Q: The target is a bacterial DUF6998 domain-containing protein: MPELIQEMYAIIHKLEENFPGRHFTPDGHLVGSIGEVLASHQYGLTLMPASFEKHDARSVDGRMVQIKATQGKSIGLSSQPDYLIVIKILPNGLSEEIFNGPGRLAWDNAGKMQKNGHRPISAFKLRGLMESVEEGQCIAKV

The starting design is a 78-residue minibinder: QFLSHLSRAEIVRRYMSDYQDHLDLKRGILTEANGFDENGYDADGQYWNRGANEDALSPEKDAADLALFMRQLRRALA

Co-folded model of the target and the binder:
Amino acid sequence: MPELIQEMYAIIHKLEENFPGRHFTPDGHLVGSIGEVLASHQYGLTLMPASFEKHDARSVDGRMVQIKATQGKSIGLSSQPDYLIVIKILPNGLSEEIFNGPGRLAWDNAGKMQKNGHRPISAFKLRGLMESVEEGQCIAKV
Amino acid sequence: QFLSHLSRAEIVRRYMSDYQDHLDLKRGILTEANGFDENGYDADGQYWNRGANEDALSPEKDAADLALFMRQLRRALA
């Protein structure tokens, strides 16, 4: 499954090379779906049905997890999740963990609510907040 | 891991960019350096309003952010 995401990004790069100035990079719901697939594979999460509110997955030890993914430098939070995993999707379709911790930690440090219904928080800030997360509390990679 | 495959210069560039984005975001500045296009849309297609987060602005908080940046960079380059 992760191999398909890498292949997709390789195709996207070829399209952008052949049509300079046109963007084929995923946006909107596609970014979210890619993030859910990558995170569920990497952390052994069970994805909730698409209609499930607030949380995208459940961890092996039973925690309810919201998954956020970005190709950029920040994310938005629309509510306080119980647990939060944030990944950065890299140009080659691989991912980097930005945050793996209690949702309240990110929510309490996010910016003001925007018109889009989200409170912004930078990848920089999220990485910094990991100093406050004890290593034994993280959801482990499988 | 991903970082182990990058040159040291590329690691510095990535972490510097993330740090500058953080400073701009809390100041309400939407720039190319923090990944926004001319219309205010980020790399994921989300639109963000301009507006400073005044609670995050102070010399003390700026100094704390710099110190955090240096720690993050040091870890990434280790």
């Amino acid at each position: 499954m992760p191999e398909l995401i890498q292949e997709m990004y390789a195709i996207i790069h070829k399209l952008e090379e052949n049509f300079p100035g046109r963007h084929f990079t995923p946006d909107g719901h596609l970014v979210g779906s890619i993030g859910e697939v990558l995170a569920s594979h990497q952390y052994g999460l069970t994805l909730m049905p698409a209609s499930f509110e607030k949380h995208d997955a459940r961890s092996v030890d039973g925690r309810m997890v919201q998954i956020k993914a970005t190709q950029g430098k920040s994310i938005g939070l629309s509510s306080q999740p119980d647990y939060l995993i944030v990944i950065k999707i890299l140009p080659n379709g691989l991912s980097e963990e930005i945050f793996n911790g209690p949702g309240r930690l990110a929510w309490d440090n996010a910016g003001k609510m925007q018109k889009n219904g989200h409170r912004p928080i930078s990848a920089f800030k999220l990485r910094g907040l990991m100093e406050s997360v004890e290593e034994g509390q993280c959801i482990a990679k499988v | 891991q991903f970082l182990s495959h990058l040159s040291r210069a590329e690691i510095v560039r990535r972490y510097m960019s993330d740090y500058q984005d953080h400073l701009d975001l809390k100041r309400g500045i939407l720039t190319e350096a923090n990944g926004f296009d001319e219309n205010g849309y980020d790399a994921d297609g989300q639109y963000w309003n301009r507006g400073a987060n005044e609670d995050a602005l102070s010399p003390e908080k700026d100094a704390a952010d710099l110190a955090l940046f240096m720690r993050q960079l040091r870890r990434a380059l280790a």

Where do they meet?

A: The binder's two helices gather around a target helix bearing F124, R127 and E131. The long loop between them reaches target T70 to G76 and the stretch around Q114. All structures and effects of replacements here are computed predictions, not measurements.

Q: Binder Q72, in the second helix, rests against target F124 and hydrogen-bonds to its backbone. What would you expect from Q72E?

A: Weaker binding, likely. No reliable bound arrangement emerges. Glutamate lacks glutamine's amide donor, so it probably cannot keep that bond.

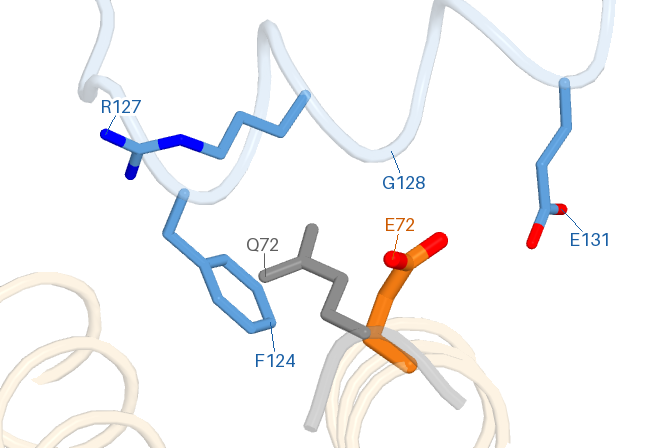
Q72E beside target F124, R127, G128 and E131, with the old side chain gray, the new one orange and the target blue. Throughout, dashed lines are the polar contacts of just the one model drawn; the discussion ignores those that don't recur across predictions.

Q: Binder loop residue W48 lies against target I75, G76, Q114, H118 and P120. Might W48Q bind more poorly?

A: No, predicted binding is similar. The binder shifts, glutamine meets target K115, and binder D44 loses target G28 and T70. New contacts may compensate: binder Y15 against target R127, and a salt bridge from binder D18 to target K88.

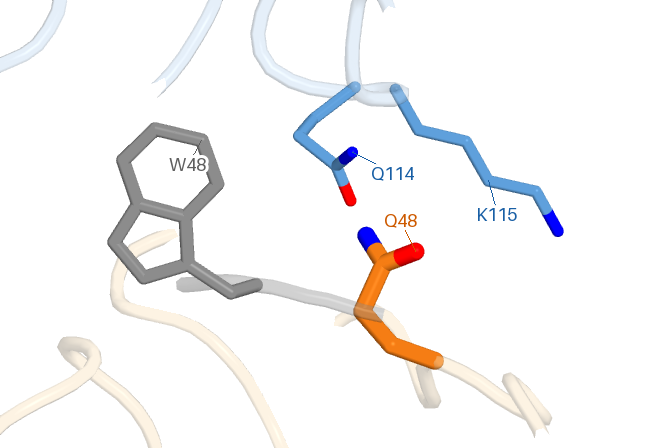
W48Q near target Q114 and K115, with the old binder laid onto the new pose.

Q: In that loop, D44 hydrogen-bonds to target G28, T70 and Q71 and touches V31. Would D44T disrupt binding?

A: No, modelled binding looks undisturbed. Threonine makes no lasting contact and binder W48 loses some packing, but binder R14, Y15 and D18 gain contacts that may offset this.

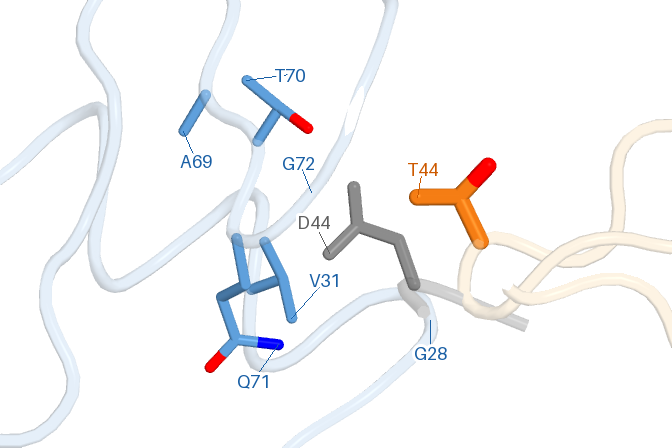
D44T with target G28, V31, T70 and Q71.

Q: The backbone of binder loop residue A33 bonds to target K73. Does A33E outperform the running best, still the starting design?

A: No, it is predicted to be on par. Glutamate only grazes that lysine, so the opposite charges apparently form no useful pair.

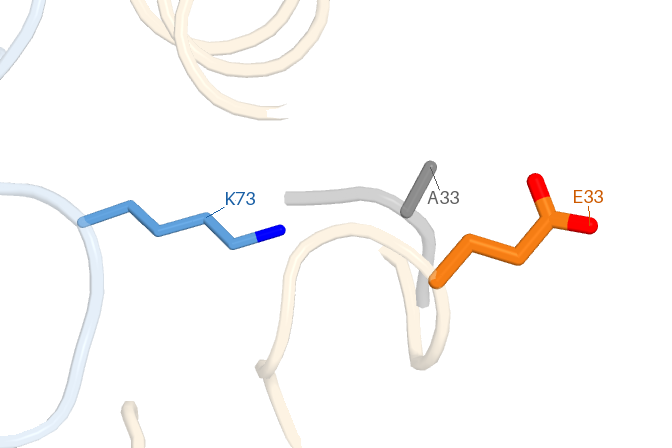
A33E beside target K73.

Q: Back at binder Q72, which bonds to target F124, what would you expect from Q72D?

A: Expect much weaker binding, with no dependable placement of the binder. Both acids lack the donor and may be repelled by target E131, and aspartate also has less reach.

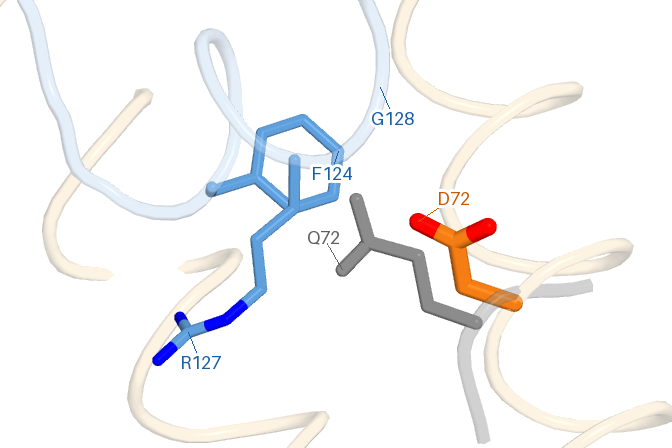
Q72D with target F124, R127 and G128.

Q: Binder L25, in the first helix, touches target P120 and S122. Binder W48 also covers P120, while L68 in the second helix meets target F124 and G128. Might L25Y, W48Y and L68M together bind more poorly?

A: Yes, poorer binding is expected. The complex is too uncertain to interpret, and no single replacement can be blamed.

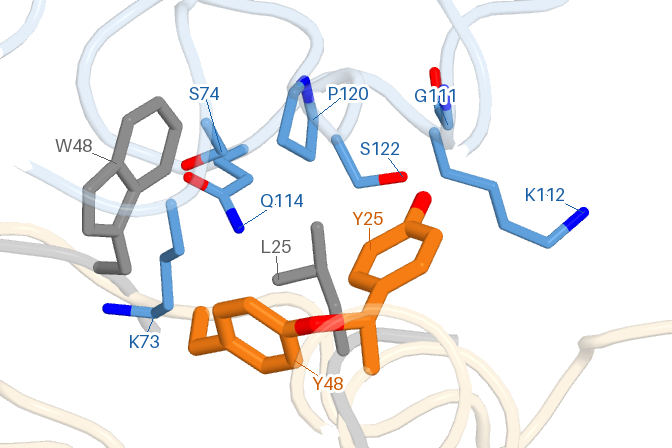
W48Y and L25Y near target K73, S74, Q114, P120 and S122.

Q: Binder loop residue N49 touches target K115 and bonds through its backbone to target Q114. Would N49Y disrupt binding?

A: No, it enhances predicted binding and becomes the running best. Tyrosine keeps the backbone bond and lies along target Q114, K115 and N116, so broader packing probably helps.

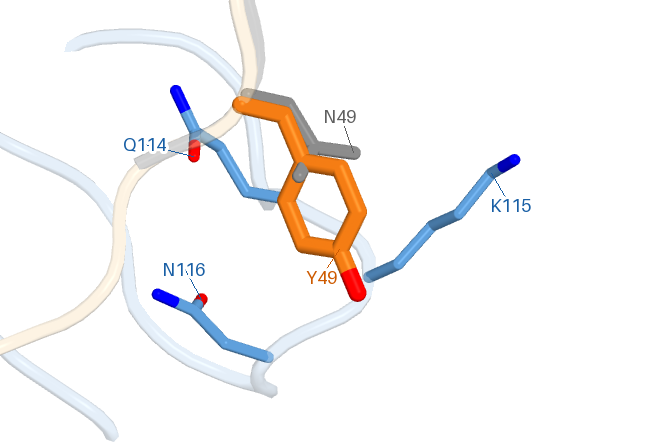
N49Y with target Q114, K115 and N116.

Q: Binder F69, in the second helix, leans on target F124. Is it correct that F69W outperforms the running best?

A: No, it is predicted to underperform. Tryptophan touches the same residue, so the contacts don't explain the loss, though the larger ring may fit less well.

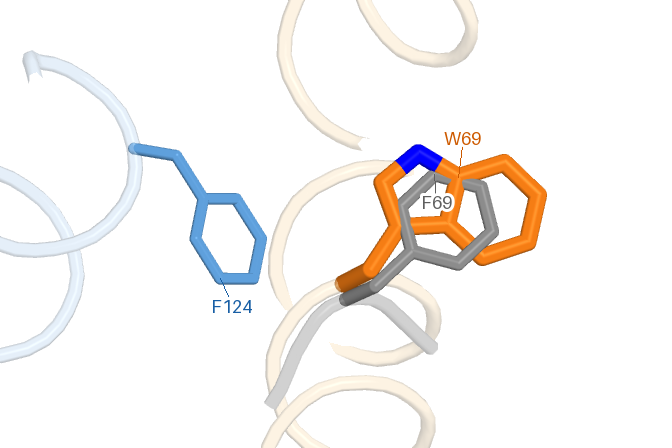
F69W beside target F124.

Q: Binder loop residue N53 bonds to target Q114, pairs backbones with K112 and touches P120. What would you expect from N53D?

A: Expect roughly unchanged binding. Aspartate gives up target Q114 and P120 but rests on K112 and bonds to its backbone, apparently an even trade.

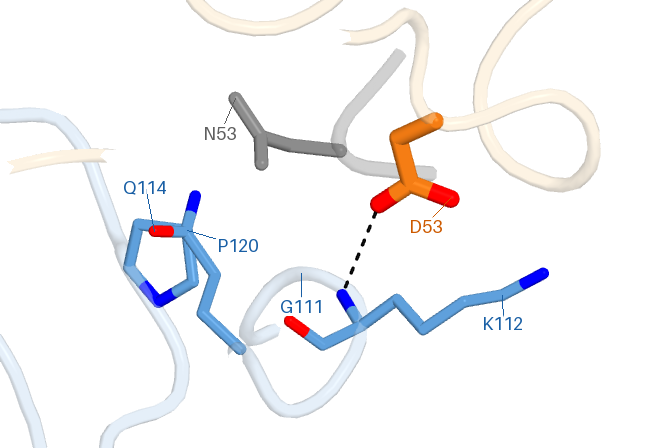
N53D with target G111, K112, Q114 and P120.

Q: Binder R14, in the first helix, has no stable contact, Y49 lines target Q114 to N116, and N53 holds target K112 and Q114. Might a step combining R14Y, Y49E and N53D bind more poorly?

A: No, it is expected to bind better, and all three carry forward. Binder Y14 hydrogen-bonds to target E96 and R127, E49 keeps its bond to target Q114 and adds one to K115's backbone, and D53 holds target K112. Binder D18 gains a salt bridge to target K88, while binder L25 leaves target P120.

Removing a positive charge near K88 may help. N53D alone is neutral, but neither of the other replacements is isolated.

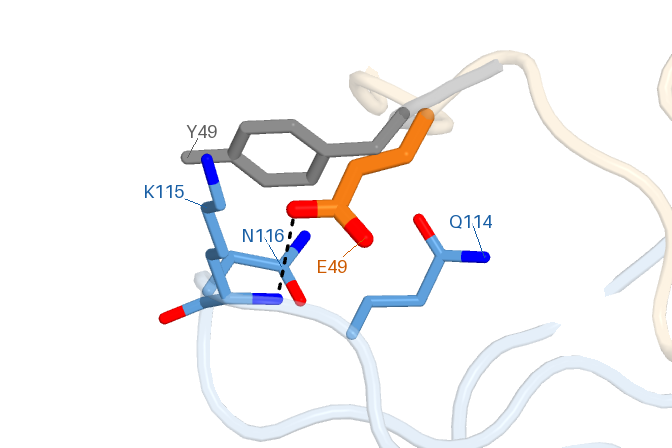
Y49E with target Q114, K115 and N116.

Q: Binder L68 sits against target F124 and G128. Would L68A disrupt binding?

A: No, predicted binding holds steady. Alanine only brushes target F124, and binder F2 gains contact with target E96. The leucine's bulk seems dispensable.

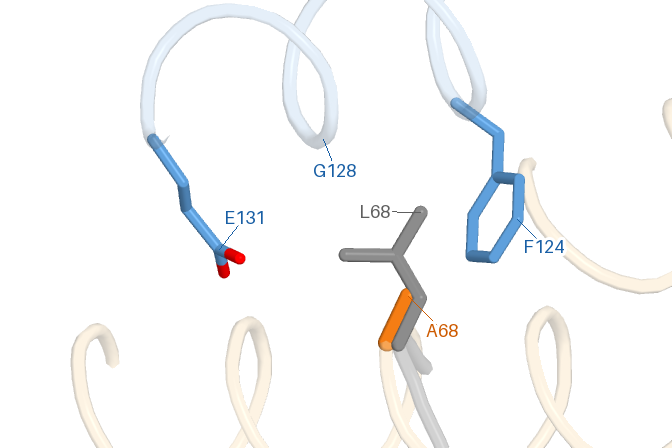
L68A near target F124, G128 and E131.

Q: Binder loop residue A43 touches target Q71 and bonds to it through the backbone. Does A43Y outperform the running best?

A: No, computed binding is on par. Tyrosine merely skims target P26, D27 and Q71, apparently finding no pocket, while binder L25 regains target P120.

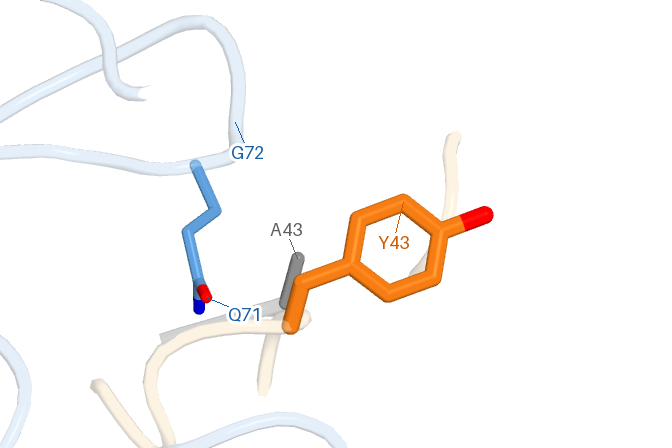
A43Y beside target Q71 and G72.

Q: Binder D21, in the first helix, forms a salt bridge with target K73. What would you expect from D21R?

A: Expect little change. Arginine still lies against that lysine and bonds to target S74, and binder L25 again meets target P120. These gains may balance the lost bridge.

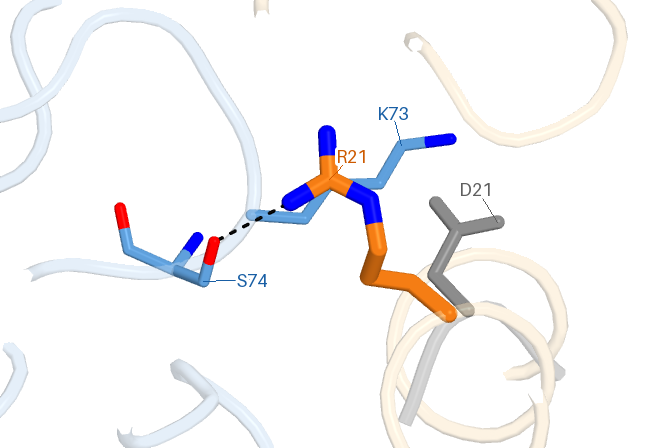
D21R with target K73 and S74.

Q: Binder D44 still bonds to target G28, T70 and Q71. Might D44K bind more poorly?

A: No, similar binding is predicted. Lysine hardly reaches target G28 and A69. Binder Y14 loses its bond to target R127 and binder W48 leaves target I75, while L25 regains target P120. The contacts don't explain why this costs so little.

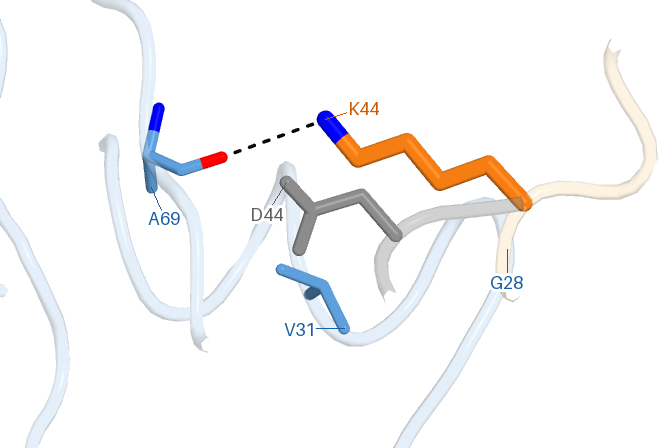
D44K near target G28, V31 and A69, with the old binder laid onto the new pose.

Q: Binder loop residue F36 has no lasting target contact. Would F36Y disrupt binding?

A: No, modelled binding improves, making this the running best. Tyrosine only grazes target S74, but binder D21 now bonds to that serine and W48 settles against it. They give up, respectively, the salt bridge to target K73 and contact with target Q114. The benefit may be indirect, through these neighbours.

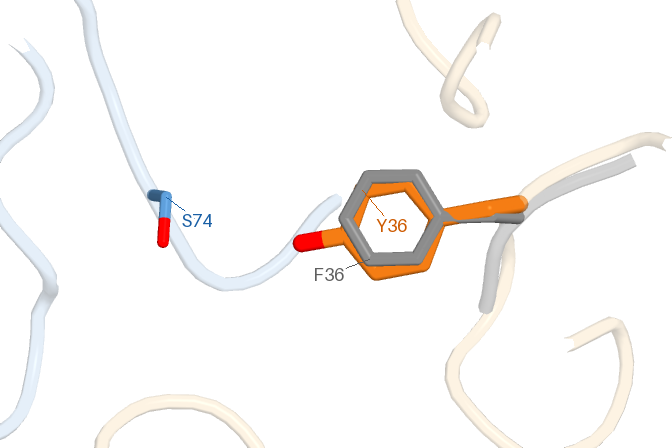
F36Y beside target S74.

Q: Binder D44 keeps its bonds to target G28, T70 and Q71 in this design. Is it correct that D44L outperforms the running best?

A: No, it is expected to underperform. Leucine touches only target G28. Binder D21 and W48 lose target S74, and W48 also loses I75, despite some new packing elsewhere. Threonine and lysine are tolerated, so this spot may prefer polar side chains, though those variants lack F36Y.

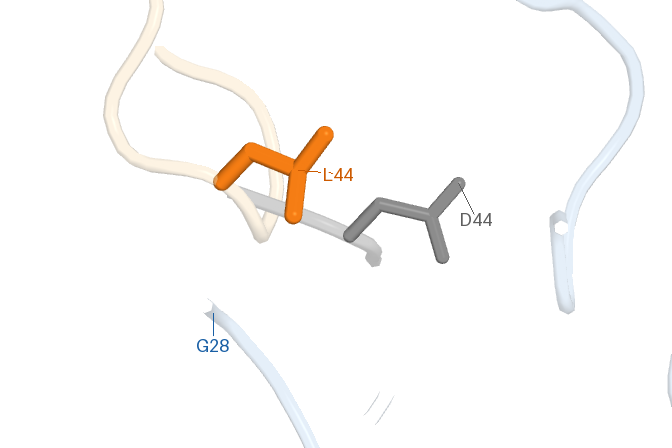
D44L near target G28, with the old binder laid onto the new pose.

Q: Binder A64, in the second helix, makes no regular target contact. What would you expect from A64E?

A: Expect about the same binding, probably because glutamate also stays clear of the target.

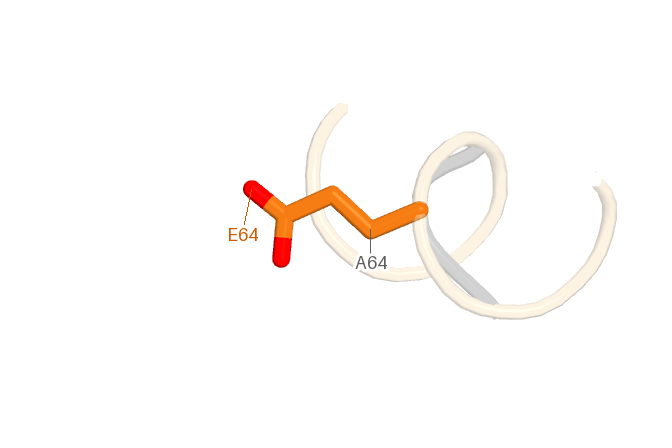
A64E, with no target residue close enough to draw.

Q: Binder loop residue G51 just brushes target K112. Might G51E bind more poorly?

A: No, better binding is predicted, and the replacement is kept. Glutamate has no steady partner on the target. Binder A33 gains a backbone bond to target K73, while binder A52 loses one to target K112. Replacing a flexible glycine may reshape the loop, but the contacts leave the cause open.

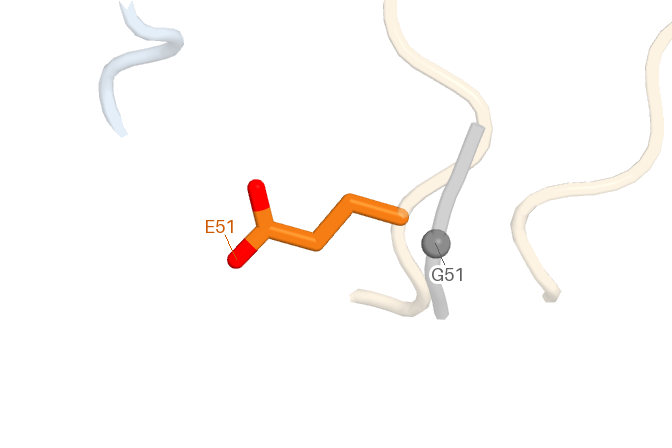
G51E, with no target residue near enough to show.

Q: Which design ranks highest overall?

A: Predicted to bind far better than the start, it is this one: QFLSHLSRAEIVRYYMSDYQDHLDLKRGILTEANGYDENGYDADGQYWEREADEDALSPEKDAADLALFMRQLRRALA

It carries R14Y, F36Y, N49E, G51E and N53D, and its interface is modelled with confidence.

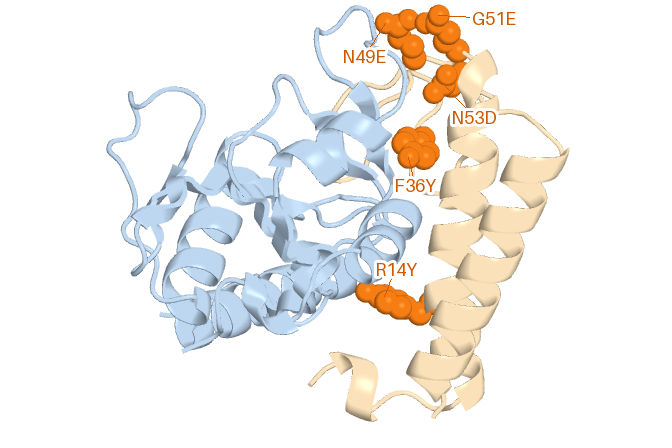
The whole final complex, with the target pale blue, the binder pale orange and side chains that differ from the start as orange spheres.

Q: What does this target want from a binder?

A: The predictions favor surrounding target F124 with binder Y19, H22, D65, F69 and Q72. Position 72 seems to need its amide, and 69 prefers phenylalanine to tryptophan, whereas 68 can be small. Salt bridges flank this patch, from binder D18 to target K88 and R127 and from binder R71 and R75 to target E131, though no step replaces those residues.

They also favor binder Y14 near target E96, Y36 near target S74, tyrosine or glutamate at 49 along target Q114 and K115, and glutamate over glycine at 51. The support for Y14 and E49 comes only from a combined step. What they disfavor is an acid at binder position 72, tryptophan at 69, leucine at 44, and L25Y, W48Y and L68M together.